An arginine on a helix of maleylacetoacetate isomerase, from Gammaproteobacteria, is the landmark of this site. The starting nanobody's CDR3 loop packs against it, hydrogen bonds to its backbone and pairs with its charge. Nearby lie an acidic loop residue and a helix face bearing small alanines.

Target: MLTLHDYYRSTACYRVRIALNLKGLDYQAIPVDLIKNGGEQHTTEFKQLNPQGLVPALHDTEHSITLSQSLAILEYLEEQYPSPAILPQTIELRAQARRIACAIACDIHPLNNLRVLQYITQTLKQSEDTKREWYHHWLKSGFEAIQSILQIENLSGDFCIGNQISIADLCLIPQLYNARRFEFPLHTYSLLTDIEARCLALPAFEKASPENNMTA

Starting nanobody: ELQLVESGGGLVQAGGSLTVSCAASGRTIKINLMGWSRQAPGKERELVAGISRGGNTNYADSVKGRFTISRDNAKNTLYLQMNSLKPEDTAMYYCAATYASMPGPVKLEWFDYWGQGTQVTVSG

Predicted complex (target, then binder):
Amino acid sequence: MLTLHDYYRSTACYRVRIALNLKGLDYQAIPVDLIKNGGEQHTTEFKQLNPQGLVPALHDTEHSITLSQSLAILEYLEEQYPSPAILPQTIELRAQARRIACAIACDIHPLNNLRVLQYITQTLKQSEDTKREWYHHWLKSGFEAIQSILQIENLSGDFCIGNQISIADLCLIPQLYNARRFEFPLHTYSLLTDIEARCLALPAFEKASPENNMTA
Amino acid sequence: ELQLVESGGGLVQAGGSLTVSCAASGRTIKINLMGWSRQAPGKERELVAGISRGGNTNYADSVKGRFTISRDNAKNTLYLQMNSLKPEDTAMYYCAATYASMPGPVKLEWFDYWGQGTQVTVSG
Repeated sequence: MLTLHDYYRSTACYRVRIALNLKGLDYQAIPVDLIKNGGEQHTTEFKQLNPQGLVPALHDTEHSITLSQSLAILEYLEEQYPSPAILPQTIELRAQARRIACAIACDIHPLNNLRVLQYITQTLKQSEDTKREWYHHWLKSGFEAIQSILQIENLSGDFCIGNQISIADLCLIPQLYNARRFEFPLHTYSLLTDIEARCLALPAFEKASPENNMTA
Repeated sequence: ELQLVESGGGLVQAGGSLTVSCAASGRTIKINLMGWSRQAPGKERELVAGISRGGNTNYADSVKGRFTISRDNAKNTLYLQMNSLKPEDTAMYYCAATYASMPGPVKLEWFDYWGQGTQVTVSG
């Protein structure tokens, strides 16, 4: 049985929900509220599951493993449950899919994570306007680079890498959702929003959305 | 891809009524949020009304009680019924849409696709 420790608005959890849905894998969602009571990710119980105090965490009882880090989880799911694939077949295209996924998961999301935003306002005593400018800056820088990479390398088709869904799309769509939540305009990134439209038409992405996972 | 075309604008006397509409074509399946914005000369574009695929609506305070947004999902058409029009309502009216699903009242920043606009002029 697969168990996902999940927070519905977490972009990293959203990536894993999409992968589980695409692969037709049943799982039990265990809510971890990152806001109430100072955040359940900080409890001793959760830290025993993941010492980093971050979601997602995936537990696979059949294979006796607990994993954190959304990219590691995506690679685990691809290797353990290879069909349908979330990576391209050629080495070169697999590398490009990972490049896009890392540009999001390593260089956008961590700079705009809840714990960084809280540090800006609570420790550095900066305003909500400063936090918003910080958030928007890293989104702008990241999306410009990703759109340029996709265009320069001629990588995109219906999706980020050709016409098949990959981990690049699984990282992109959750980041676009969070950009709108922070009121970042996306209309100048038409390549990205066109890919998003095609992804959101698929049941696996729609079912994974934060709104469809707002359970108690 | 998705194209939005507004129609029904024109000249109306103060106190009058007008309906503007927006036809969506191309990739019309699962358009989640639609809305109307307006821009008067020398002013910034502002949200007038938003509507979700499920029919949840929100309105700018300046138009509440006078304007009604609606959509026909089968015909992929968005409507704005404008009653009790005032000279201050004079603006270019733009249709907008996104496929994204977002919680709460529709915000101007969420729209990715825009029409060319239709002019509404309220005299008197």

Nothing here is measured: both the structures and the outcomes are computed predictions. Residues are numbered sequentially along each chain, not by an antibody scheme. Each round makes one swap in the working design, the best variant so far, and is compared with it.

## Round 1: S101H

The swap S101H, in CDR3, underperforms the starting design in silico. The binder's Ser101 only grazes the target's Tyr177 and Glu211, yet with histidine the nanobody cannot be placed with confidence. There may be too little room for a ring, and serine stays.

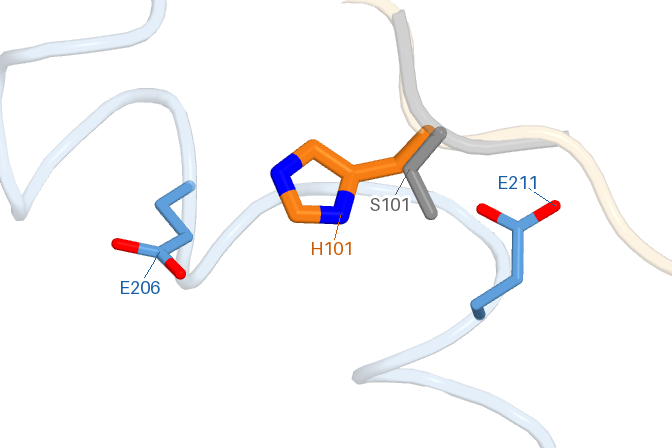
S101H near target Glu206 and Glu211, with the old side chain gray, the new one orange and target residues blue. In every panel, a dashed line is a polar contact in that particular model; the text counts only contacts that most of the models share.

## Round 2: M102S

Shortening a CDR3 side chain with M102S underperforms in silico. Met102 lies against the target's Tyr177, Arg180 and Arg181, whereas the serine variant has no reliable modelled pose. Methionine probably suits the tyrosine ring and the hydrocarbon stems of the arginines, which serine is too short to cover.

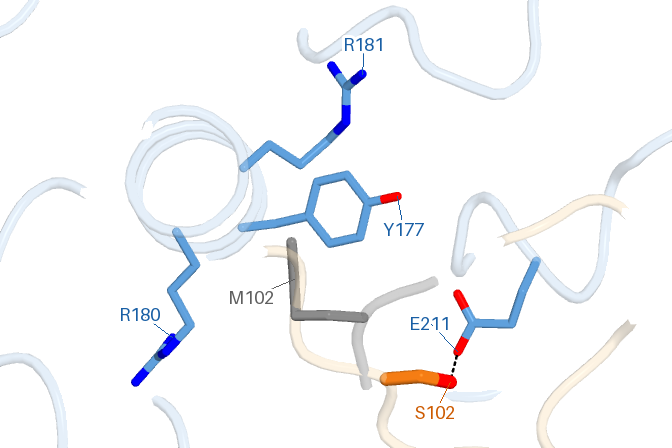
M102S with target Tyr177, Arg180, Arg181 and Glu211.

## Round 3: K107G

With K107G, also in CDR3, the design underperforms in silico. Lys107 rests on the target's Glu183 and forms a salt bridge with it. Glycine offers neither charge nor side chain and tends to loosen a loop, any of which could explain why the predicted placement becomes uncertain.

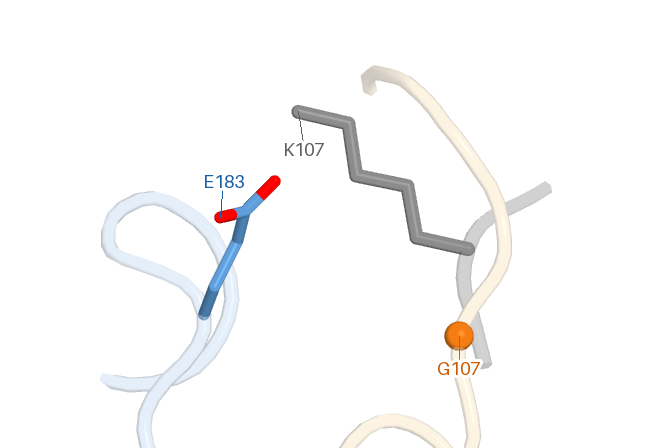
K107G beside target Glu183.

## Round 4: E109P

The CDR3 swap E109P outperforms the starting design in silico by a wide margin. Glu109 holds its negative charge close to that of the target's Glu183, and proline keeps the packing without the charge. Relief of repulsion and a stiffer loop may both contribute. In CDR1, Arg27 also gains contact with target Ala197 and no longer holds its charge near target Arg198. This becomes the working design.

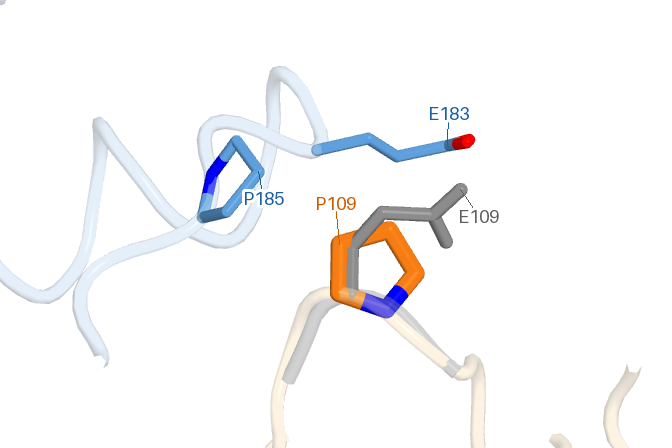
E109P beside target Glu183 and Pro185.

## Round 5: M102S

Repeated with Pro109 in place, M102S greatly underperforms in silico. Giving up methionine's packing on target Tyr177, Arg180 and Arg181 again leaves no dependable pose, suggesting that the proline cannot make up for it.

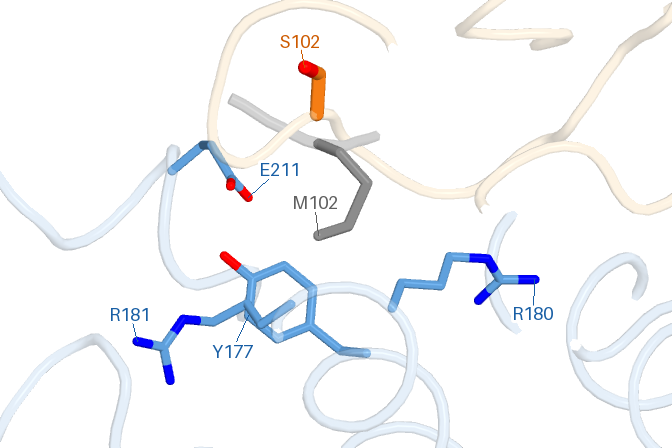
M102S among target Tyr177, Arg180, Arg181 and Glu211.

## Round 6: K107P

Another CDR3 proline, K107P, underperforms heavily in silico. The lysine that pairs with target Glu183 is gone, and the complex is no longer confidently modelled. Flexible glycine and rigid proline both lose here, which points to the lysine side chain, although either could also distort the loop.

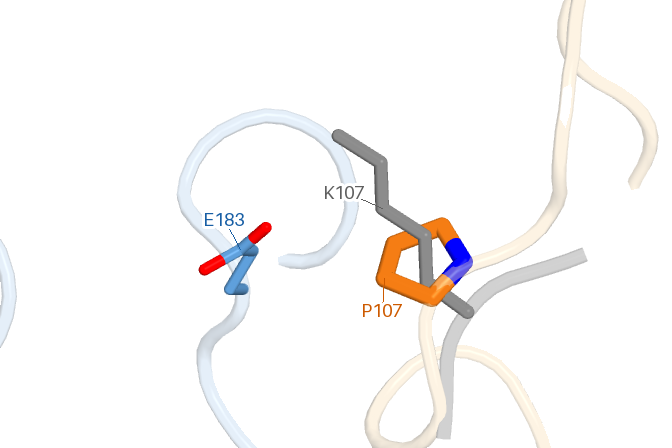
K107P next to target Glu183.

## Round 7: S101N

S101N performs on a par with the working design in silico. Like serine, asparagine only brushes target Tyr177 and Glu211. A modest polar side chain seems to fit without adding anything, so Ser101 is kept.

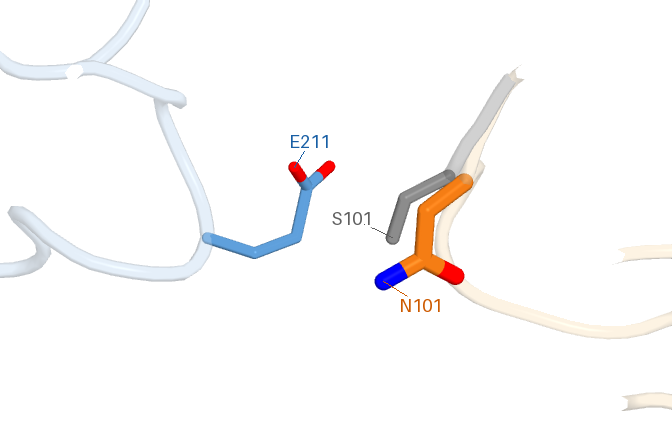
S101N near target Glu211.

## Round 8: Y99F

In silico, the CDR3 swap Y99F makes little difference. Both rings rest on the target's Ala197, so the tyrosine hydroxyl appears dispensable. The working design retains Tyr99.

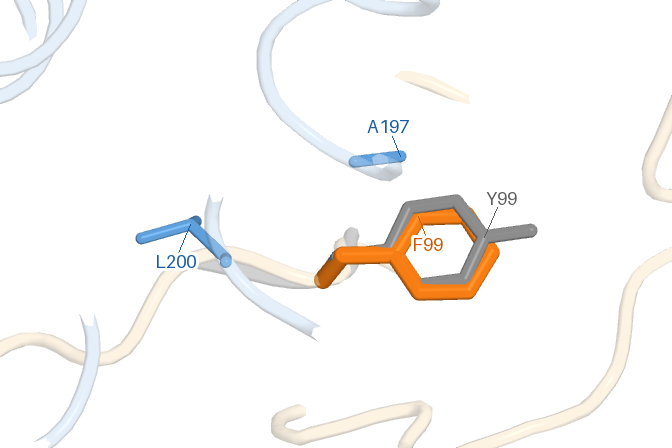
Y99F with target Ala197 and Leu200.

## Round 9: D112G

D112G, late in CDR3, underperforms sharply in silico. Asp112 forms a salt bridge with target Arg180 and packs against Thr193, while glycine keeps only a faint touch on Thr193. The binder's Arg27 also leaves target Ala197 and brings its charge back near Arg198. The salt bridge is probably worth more than any repulsion between Asp112 and the target's nearby Glu196.

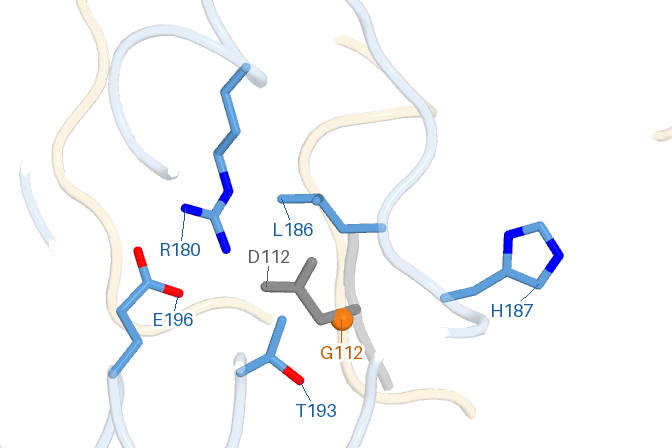
D112G with target Arg180, Leu186, His187, Thr193 and Glu196.

## Round 10: S101P

The S101P variant underperforms by a large margin in silico. Proline trades serine's glancing contacts with target Tyr177 and Glu211 for packing on Leu200. That does not itself explain the loss, but proline restricts the backbone and may misposition the binder's neighbouring Met102.

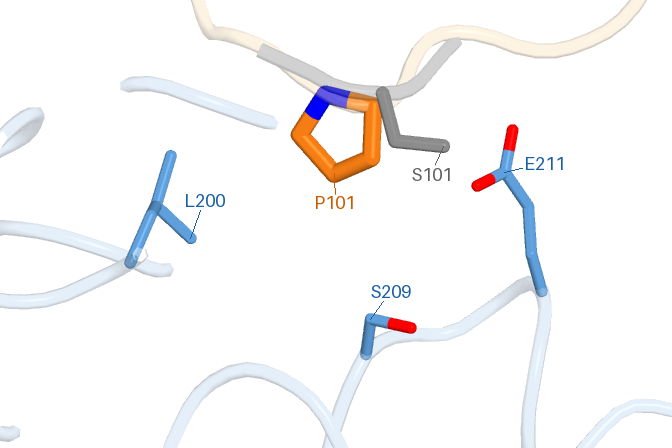
S101P with target Leu200, Ser209 and Glu211.

## Round 11: P109H

P109H strongly underperforms in silico. Pro109 sits against target Glu183, but histidine yields no trustworthy pose. Since histidine also lacks a negative charge, avoiding repulsion seems insufficient, and proline's compact shape or rigidity probably matters too.

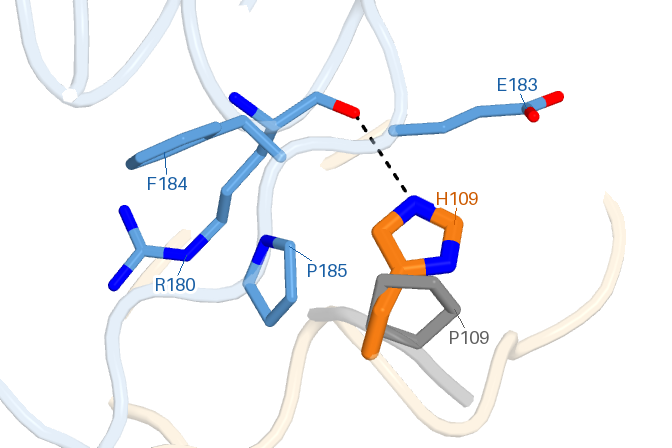
P109H with target Arg180, Glu183, Phe184 and Pro185.

## Round 12: A100F

With A100F in CDR3, the design underperforms severely in silico. Ala100 packs directly against target Arg180, and with phenylalanine the prediction settles on no convincing arrangement. A space that fits a methyl group probably cannot take a ring.

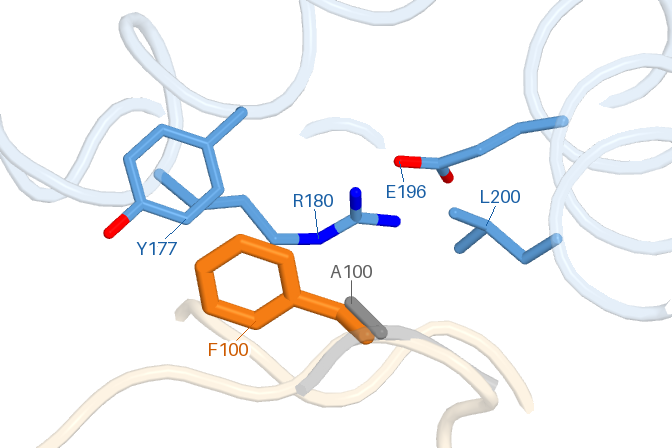
A100F among target Tyr177, Arg180, Glu196 and Leu200.

## Round 13: I29F

In CDR1, I29F outperforms the working design in silico. Ile29 has no consistent contact with the target, whereas phenylalanine lies across its Ala197, Arg198 and Ala201. Small alanines plausibly leave an open helix surface for a flat ring. The gain comes even though binder Arg27 stops packing on Ala197 and Arg198, and binder Lys30 loses its salt bridge to target Glu206. Phe29 is carried forward.

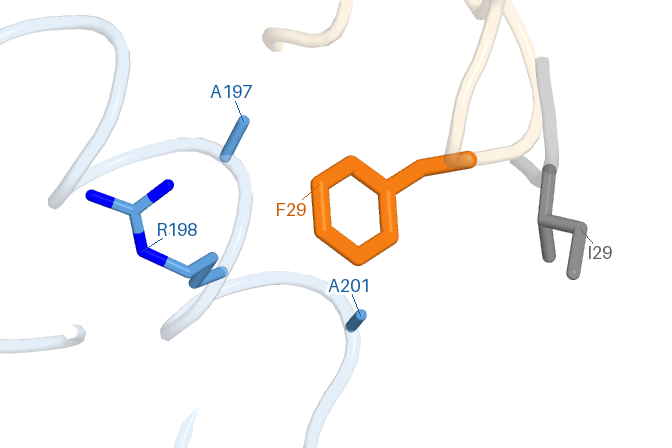
I29F with target Ala197, Arg198 and Ala201.

## Round 14: F111L

The CDR3 variant F111L outperforms in silico and becomes the working design. Both side chains merely skim target His187, so direct contact does not explain the gain. The binder's Tyr113 acquires a hydrogen bond to target Thr193, which suggests that leucine lets this end of the loop settle differently.

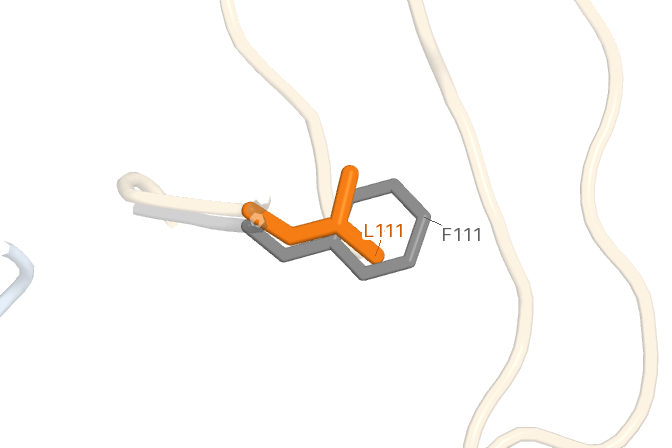
F111L, with no target residue close enough to be drawn.

## Round 15: P109R

Adding a positive charge with P109R underperforms in silico. Pro109 by now packs against target Glu183 and Pro185. Arginine keeps the Glu183 contact but forms no salt bridge, and it approaches the like charge of target Arg132. In CDR1, Phe29 loses its packing on target Ala197 and Arg198, while Arg27 regains contact with Arg198. Repulsion and lost rigidity may both count, and proline stays.

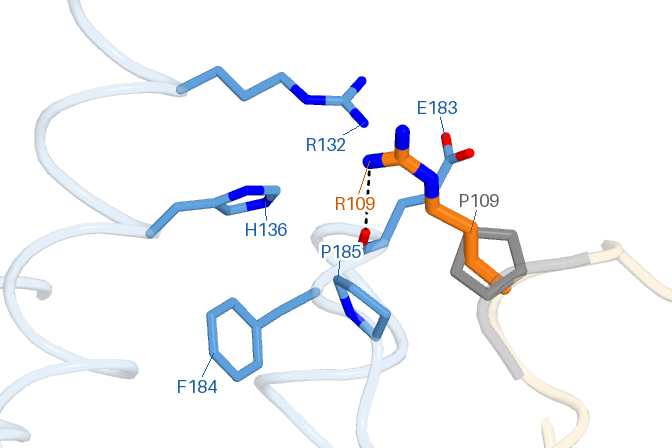
P109R with target Arg132, His136, Glu183, Phe184 and Pro185.

## Round 16: R27F

The CDR1 swap R27F roughly ties with the working design in silico. It removes a positive charge near target Arg198 and sets a ring on Ala197. However, binder Phe29 comes off Ala197 and Arg198, and binder Lys107 loses its packing on target Glu183. Gains and losses may cancel, and Arg27 remains.

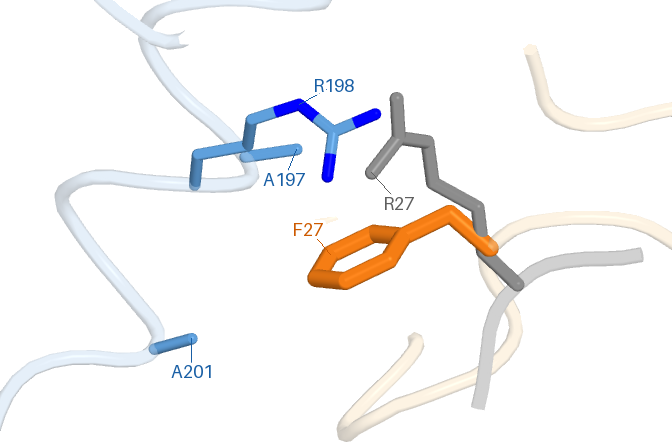
R27F with target Ala197, Arg198 and Ala201.

## What the predictions favor

The best variant in the series combines E109P, I29F and F111L. It far outperforms the start in silico, with moderate confidence in its predicted interface.

Final nanobody: ELQLVESGGGLVQAGGSLTVSCAASGRTFKINLMGWSRQAPGKERELVAGISRGGNTNYADSVKGRFTISRDNAKNTLYLQMNSLKPEDTAMYYCAATYASMPGPVKLPWLDYWGQGTQVTVSG

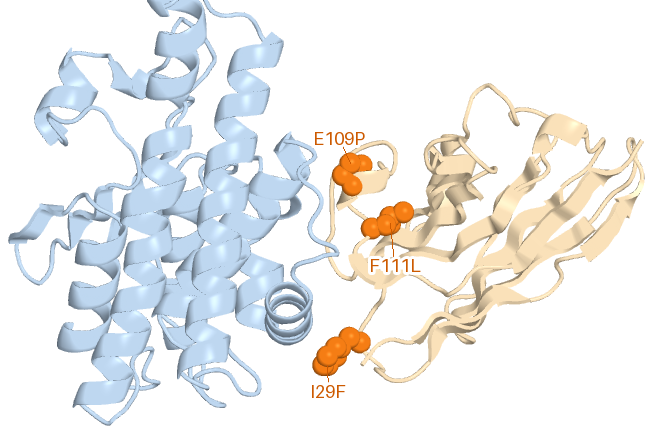
The final complex, with the target pale blue, the binder pale orange and side chains that differ from the start as orange spheres.

The predictions favor a CDR3 fitted around the target's Arg180: a small residue at binder position 100, a long nonpolar one at 102 and an acidic partner at 112. Binder Trp110 packs on Arg180 and hydrogen bonds to its backbone, and Tyr113 hydrogen bonds to target Thr193 and Asp194, though neither is varied here.

Facing the target's Glu183, the preferred binder residues are lysine at 107 and proline at 109. Along the helix bearing Ala197, the models favor an aromatic ring at binder position 29 and accept either tyrosine or phenylalanine at 99. Leucine is preferred to phenylalanine at 111, probably indirectly.

In the binder, the predictions argue against bulky rings at 100 or 101, proline at 101 or 107, trimming the side chains at 102, 107 or 112, and glutamate, histidine or arginine at 109.